The target is 5-formyltetrahydrofolate cyclo-ligase from Bacillota.

Target sequence: MELKEERDKLRRAMLTRRRGLSPVEALGRSAAVATAVLQLPAFHEAETVMAYVAVRNEVATGGIIRYALAAGKRVAVPVTDPRSRTMVAAALRAYPGKMVRGAFGIPEPAPGTYAVVAPETIDLVLVPGVAFDTRGYRLGYGCGCYDRFLPVAGRAVTAGLAYAFQLCPTVYPAPHDYRLHLVISEEEIIKTR

Starting minibinder sequence: MKAKEILDEGILNYASYSVIFSKMKKKGLLTEEEYVYAMNQLKKKLKEIEKQIEKVFKEEEKE

The predicted pose of the binder on its target:
């Protein structure tokens, strides 16, 4: 109960701060994060990359997605069913391509237009969050979708993409929360394992 | 062109060339001075995109 209250407080504070980023700040910081991602050995070696589609001033991923597609990699984006809270990896044909408004207002490929990527074949997952800590725990939006998905993507390197202000001493993790391999901000790459 | 598309393209171009210049420097194909010059040119390009983003973002807020 107390941890839930602390998580909610942290979530509100971080979302307020993120909402306040100017477009110029978001561009510059996202460009630095994208540069760091493109230089990762895990990115270079990955044949299949899963990346979120950024909304609401999240660290932008569209440049990374376009780069990965141009490099001949398979790129998947999440498609989420909010009722079952399940998430699948949907292979992109093009980016931005034809997308529809999906769960939580996030752009998704239209139903019936994509192949589902087996999670165990994914080499790298770029993960969104409201906050991250240096141990690799993530505070999400409350869906639990990534915490259920990431263990099934068992061979993937997992990287949280964050602005530096989203890094906290703790995100008040629960005992079985998933722990990311990397947290990447415009200022640093944190290897947690 | 929507603000998001301008942002994504700007990030793609900046990150792609940053990686290329970093690799060239690491391989000894650029001196430190040449690398700094190339990166400063990328920063100038990014500033042009920043101005474009600010303009489009303000217009979207009015609507």
């Amino acid at each position: 109960m107390e941890l839930k209250e602390e998580r909610d407080k942290l979530r509100r504070a971080m979302l307020t701060r993120r909402r306040g980023l100017s477009p110029v700040e978001a561009l510059g910081r996202s460009a630095a994060v994208a540069t760091a991602v493109l230089q990762l050995p895990a990115f270079h070696e990955a044949e299949t990359v899963m990346a979120y589609v950024a909304v609401r001033n999240e660290v932008a991923t569209g440049g990374i997605i376009r780069y990965a597609l141009a490099a001949g990699k398979r790129v998947a984006v999440p498609v989420t069913d909010p009722r079952s809270r399940t998430m699948v990896a949907a292979a992109l044909r093009a980016y931005p391509g034809k997308m529809v408004r999906g769960a939580f207002g996030i752009p998704e490929p239209a139903p019936g237009t994509y192949a589902v990527v087996a999670p165990e074949t994914i080499d790298l997952v770029l993960v969104p969050g409201v906050a991250f800590d240096t141990r690799g725990y993530r505070l999400g939006y409350g869906c639990g979708c990534y915490d259920r998905f990431l263990p099934v993507a068992g061979r993937a390197v997992t990287a949280g993409l964050a602005y530096a202000f989203q890094l906290c001493p703790t995100v008040y993790p629960a005992p079985h929360d998933y722990r990311l391999h990397l947290v990447i901000s415009e200022e640093e790459i944190i290897k947690t394992r | 062109m929507k603000a998001k598309e301008i942002l994504d393209e700007g990030i793609l171009n900046y990150a792609s060339y940053s990686v290329i210049f970093s690799k060239m420097k690491k391989k000894g194909l650029l001196t430190e001075e040449e690398y700094v010059y190339a990166m400063n040119q990328l920063k100038k390009k990014l500033k042009e995109i920043e101005k474009q983003i600010e303009k489009v973002f303000k217009e979207e807020e009015k609507e």

All structures and binding effects described here are computed predictions, and none was measured at the bench.

The first mutant combines L7F and I11V and is predicted to be strongly deleterious. In the starting design, our baseline, both positions lie on the binder's first helix and rest against target L27, with I11 also reaching target S30 and A31. The mutant cannot be placed reliably on the target, so there are no new contacts to explain the loss.

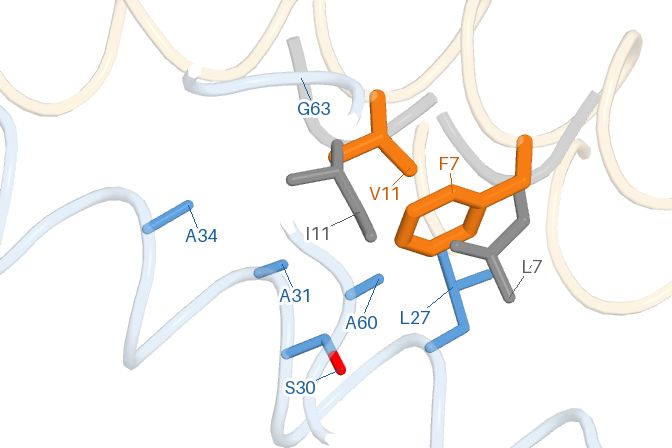
L7F and I11V overlaid on the baseline pose near target L27, S30 and A31, with old side chains in gray, new ones in orange and target residues in blue. Dashes in these pictures mark polar contacts in a single prediction; a bond that most other predictions lack is treated as absent in the text.

With E9D, M39K and L46M, computed binding goes down sharply. Binder E9 only grazes target R66, M39 makes no lasting contact, and L46, on the second helix, leans on target L27. A flexible methionine may fit that spot less well than leucine, but the mutant's position is too uncertain to confirm this.

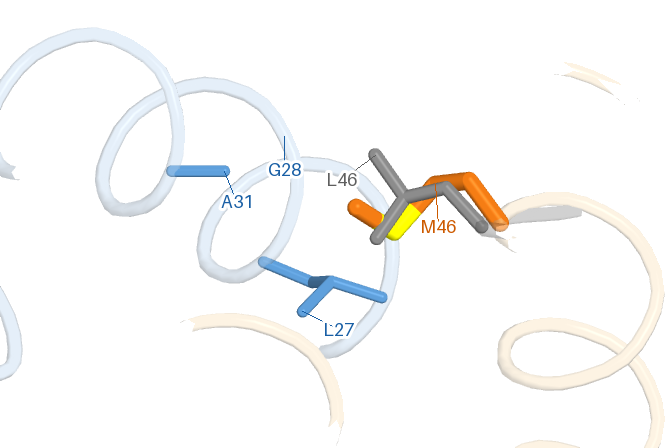
L46M beside target L27, G28 and A31.

L12I, V19L and E50Y together are heavily disfavored by the calculation. All three alter interface residues: L12 lies against target G63, R66 and Y67, V19 against L38 and Q39, and E50 against V24 and L27. No dependable binding mode emerges. Even exchanging leucine for isoleucine moves a branch point, so a change of shape at any of these sites could be responsible.

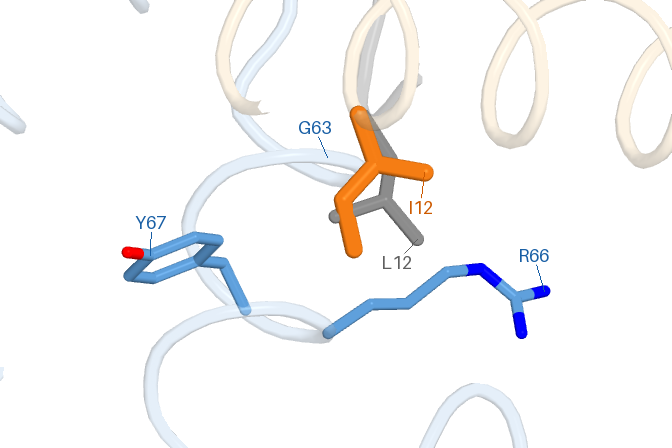
L12I beside target G63, R66 and Y67.

The mutant carrying K4L, S16G and E54L is predicted to impair binding. Position 4 loses its faint contact with target A54 and Y95, while L54 meets target V24 as the glutamate did. Binder S16 sits against target Y67, but glycine merely brushes Y67 and L38, and binder V19 loses target Q39. Glycine also tends to destabilize helices, so this part of the interface may have loosened.

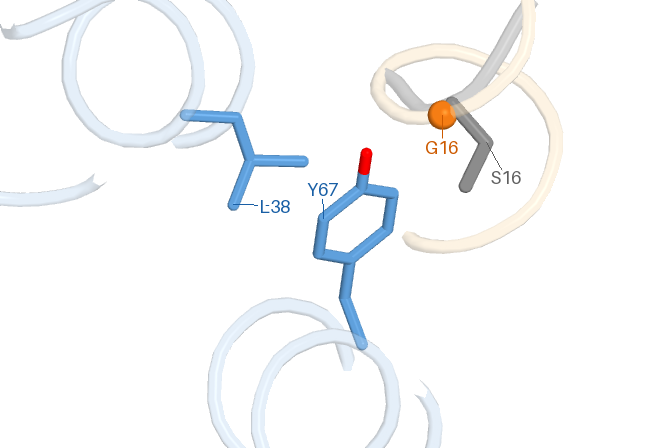
S16G with target L38 and Y67.

For E9Y, E54P and F57L, the calculation gives a large drop in binding. In the baseline, E9 is at the edge of target R66, while E54 and F57 cover target V24 and P23. The mutant has no trustworthy placement. Proline is a plausible cause, since it lacks the backbone NH that a helix needs for hydrogen bonding.

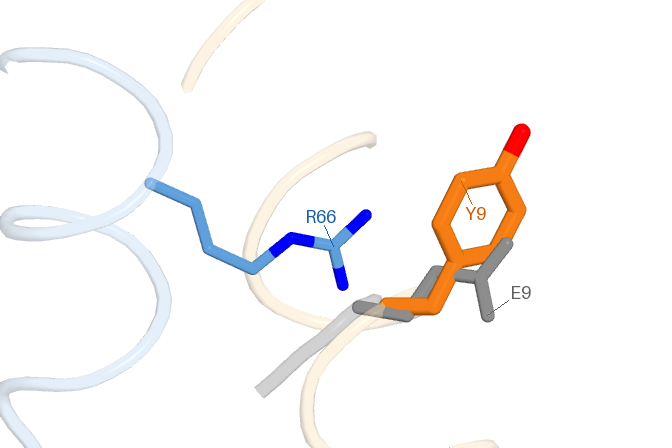
E9Y overlaid on the baseline pose next to target R66.

Pairing I11V with E50A is predicted to be beneficial. Both side chains shrink and withdraw from target L27, with V11 keeping target S30 and A31 and A50 keeping target V24. Less crowding, or the removal of a charge from a nonpolar patch, may let the helices settle better. I11V was also in the first mutant, so its effect evidently has to be read alongside its partner mutations. This pair enters the baseline.

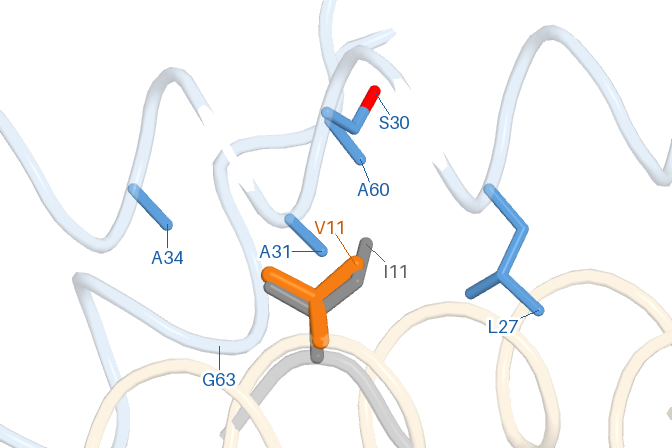
I11V among target L27, S30, A31 and A34.

E9K, L12N and I49T are predicted to impair binding severely. In the new baseline, E9 forms a salt bridge with target R66, L12 covers target G63, R66 and Y67, and I49 touches target L27. The mutations put a positive charge beside an arginine and make two hydrophobic contacts polar. Either could be costly, though no reliable complex is available to check.

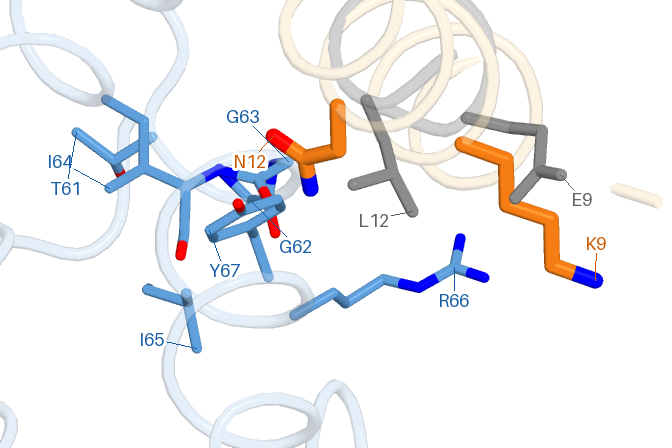
E9K and L12N overlaid on the baseline pose near target G63, R66 and Y67.

Computed binding also falls steeply with K4F, D8P and V11S. Baseline K4 hydrogen-bonds to the backbone of target A54, D8 rests on target G62 and hydrogen-bonds to Y95, and V11 covers target S30 and A31. The mutant's pose is unresolved. Neither phenylalanine nor proline can supply those side-chain hydrogen bonds, and serine offers less nonpolar surface than valine.

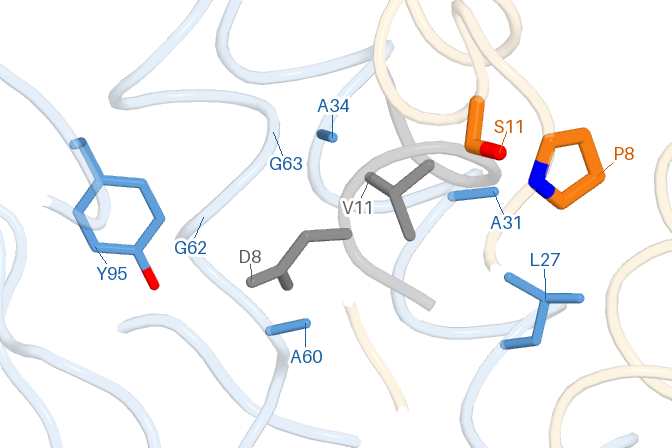
D8P and V11S overlaid on the baseline pose near target A31, G62 and Y95.

The combination of L7F, E9L and S18A is favored by the calculation. Where L7 met only target L27, the broader ring of F7 spreads over A26, L27, S30 and A60. L9 gives up the salt bridge and lies against target R66, while binder E5 takes over the charge pairing. A18 skims target T35 as the serine did, and binder I53 loses target P23.

The wider aromatic contact is a likely contributor, although it is not tested alone. F7 and V11, strongly disfavored as a pair in the starting design, now coexist in a different background. All three mutations are carried forward.

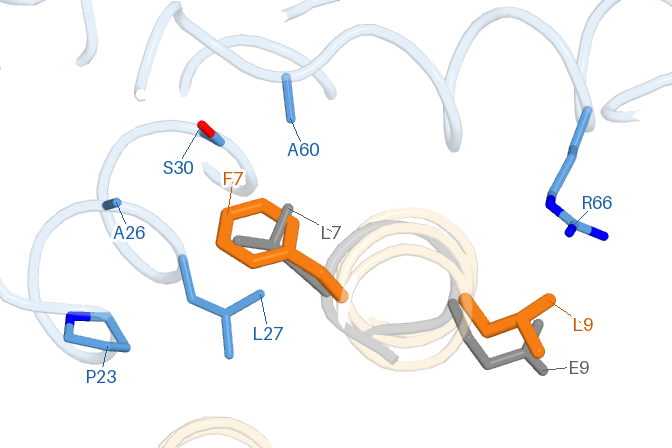
L7F and E9L with target A26, L27, S30, A60 and R66.

D8E, A50E and E54D are predicted to be highly deleterious, and leave the binder without a credible pose. D8E lengthens the side chain that meets target G62 and Y95, A50E restores a charge beside target V24, and E54D shortens the residue against target P23. Swaps between acids preserve charge but change reach, which may matter here.

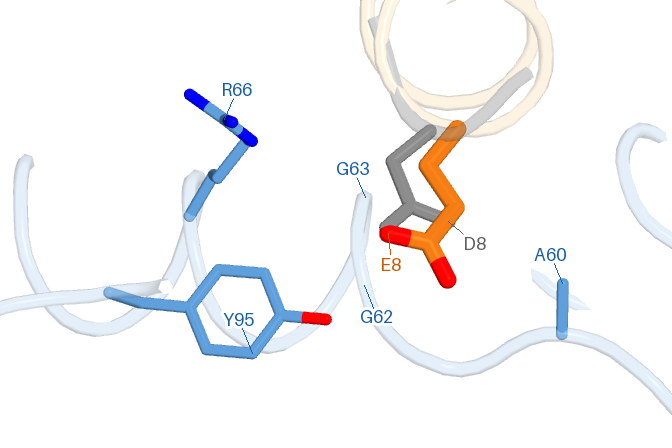
D8E overlaid on the baseline pose near target G62, R66 and Y95.

With I6M, G10A and V56A, computed binding goes up. Positions 6 and 56 have no persistent target contact before or after, but the new methyl group of A10 reaches target L27, which glycine did not. Binder F57 gains contact with target P23, while I49 loses L27. Alanine at 10 plausibly both fills a small gap and steadies the helix, though the other mutations may contribute. This mutant becomes the baseline.

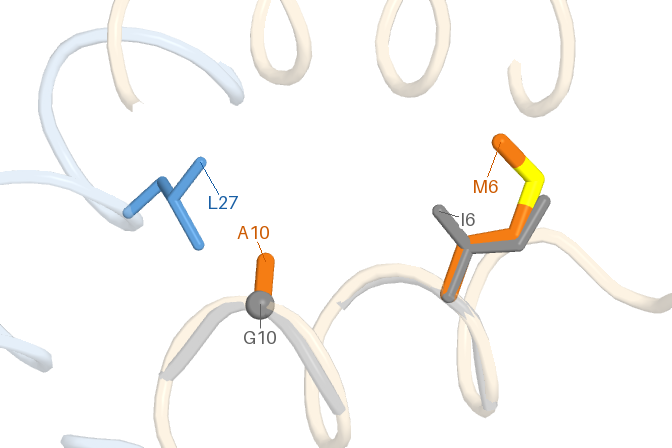
G10A and I6M shown with target L27.

K4Y with Y14A is predicted to be deleterious. Y4 loses the lysine's light contact with target A54 and Y95. Binder Y14 lies over target A31, which alanine can hardly reach. The E5 salt bridge to target R66 also disappears, as do the contacts of F7 with target S30 and V11 with target A31, suggesting that the first helix sits less snugly.

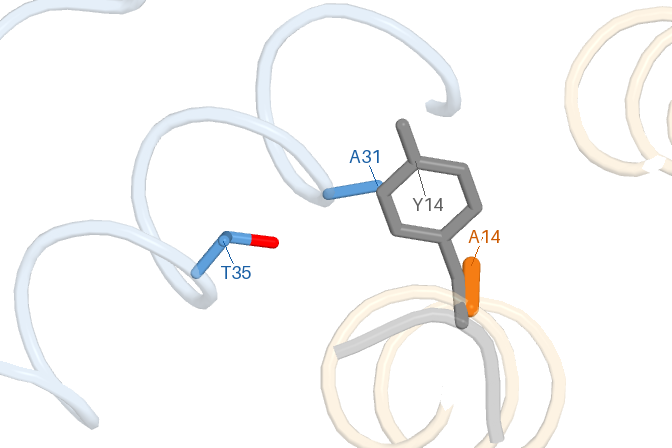
Y14A near target A31 and T35.

The calculation strongly disfavors A10Y, L12Y and Y14L. Despite its size, Y10 makes less contact with target L27 than alanine does. Y12 keeps target R66 and Y67 and adds G63, and L14 still meets target A31. Elsewhere, binder V11 loses target A31 and E54 loses target P23. The bulky rings may be displacing the binder from a close fit.

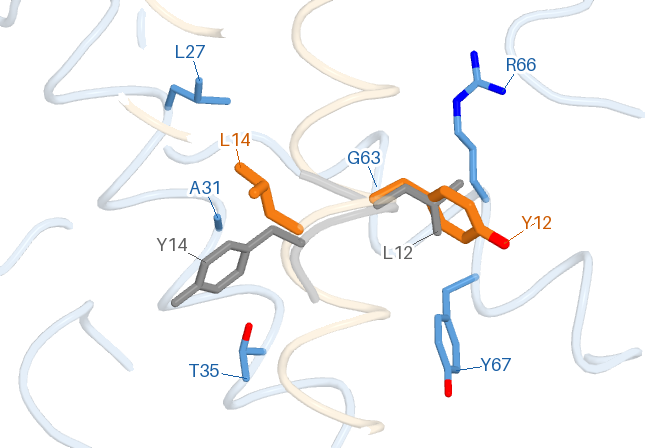
L12Y and Y14L with target A31, G63, R66 and Y67.

F7L, D8E and A50F are predicted to impair binding greatly. L7 retains only target L27 from the patch that phenylalanine covered, and F50 meets just target V24, as alanine did. E8 keeps target G62 and the hydrogen bond to Y95 and adds a salt bridge to R66, but binder E5 loses its own bridge, and A10 loses target L27. The salt bridge thus only changes hands while nonpolar contact shrinks, which may explain the result.

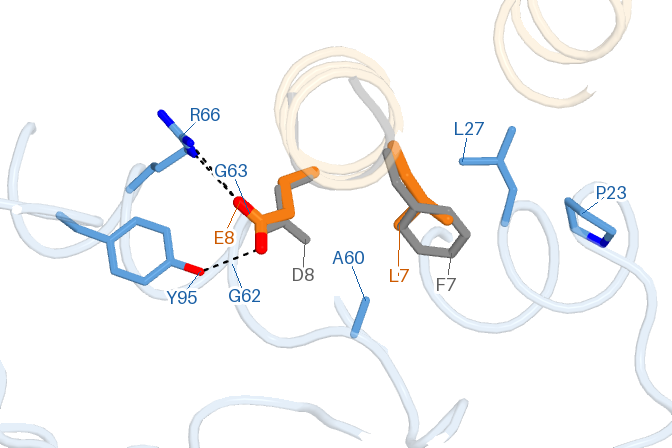
D8E and F7L with target L27, A60, G62, R66 and Y95.

Introducing A10M, V11I and I53M sends computed binding far down. M10 still touches target L27, and I11 adds L27 to its contacts with S30 and A31. However, M53 loses the isoleucine's hold on L27, and binder F7 leaves target S30. Extra bulk at 10 and 11 may crowd out the neighboring side chains.

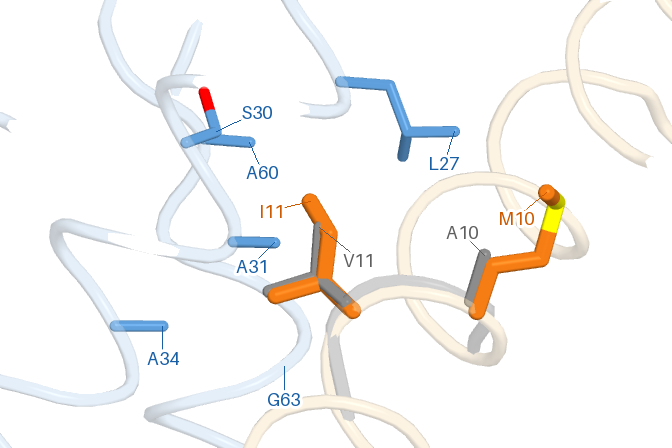
V11I and A10M around target L27, S30 and A31.

The mutant with F7L, A15R and K51R is predicted to be markedly deleterious, and its placement is uncertain. It removes the ring spanning target A26, L27, S30 and A60, and puts a long, charged side chain where A15 fits against target A34 and T35. A clash there seems plausible. K51 has only a glancing contact with target V24.

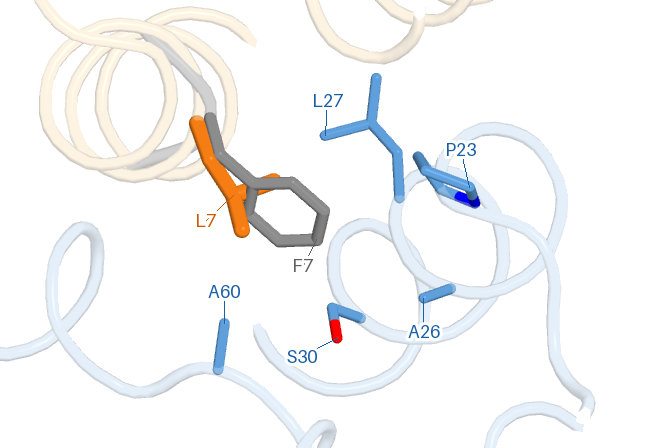
F7L overlaid on the baseline pose near target A26, L27, S30 and A60.

K4R, L46F and A50R are disfavored by the calculation. R4 trades slight contact with target A54 and Y95 for slight contact with A60. F46 extends from target L27 to G28 and A31, and R50 reaches L27 as well as V24, but binder A10 loses L27 and E54 loses target P23. Larger side chains seem to gain contact at the expense of others, and the baseline stands.

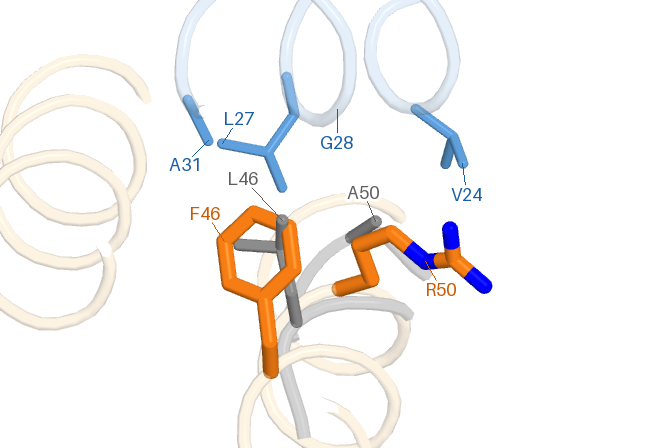
L46F and A50R against target V24, L27, G28 and A31.

The best design overall carries I6M, L7F, E9L, G10A, I11V, S18A, E50A and V56A. It is predicted to bind far better than the starting design, with a confidently modelled interface.

Final sequence: MKAKEMFDLAVLNYASYAVIFSKMKKKGLLTEEEYVYAMNQLKKKLKEIAKQIEKAFKEEEKE

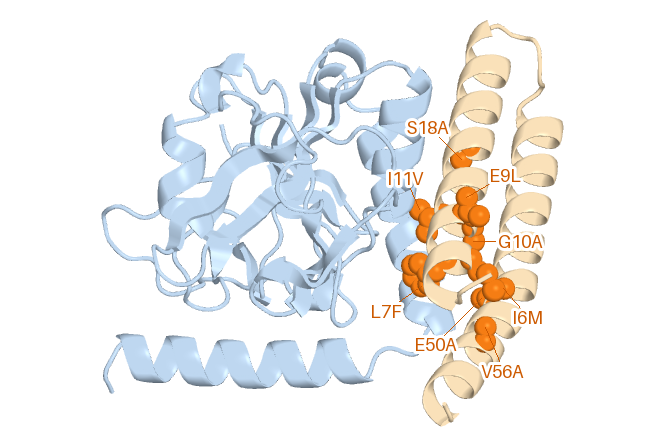
The final complex, with the target in pale blue, the binder in pale orange and side chains that differ from the start as orange spheres.

Since every mutant changes several positions, the lessons are inferences from combinations. Around target L27, the predictions favor a close nonpolar fit: an aromatic ring at binder position 7, small residues at 10 and 11, and aliphatic side chains at 46 and 53. Further along the first helix, Y14 covers target A31, a small A15 fits against A34 and T35, V19 meets L38 and Q39, and binder S22 hydrogen-bonds to Q39. On the second helix, alanine is favored at 50, and it joins E54 and F57 in covering target V24 and P23.

Around target R66, the favored arrangement has an acid at binder position 5 for the salt bridge, leucines at 9 and 12 against the arginine, with L12 also on target Y67, and aspartate at 8 hydrogen-bonding to target Y95. The predictions disfavor combinations that put proline in the helices, add bulk at 10, 15 or 50, remove the rings at 7 or 14, or make the nonpolar contacts at 11 and 12 polar.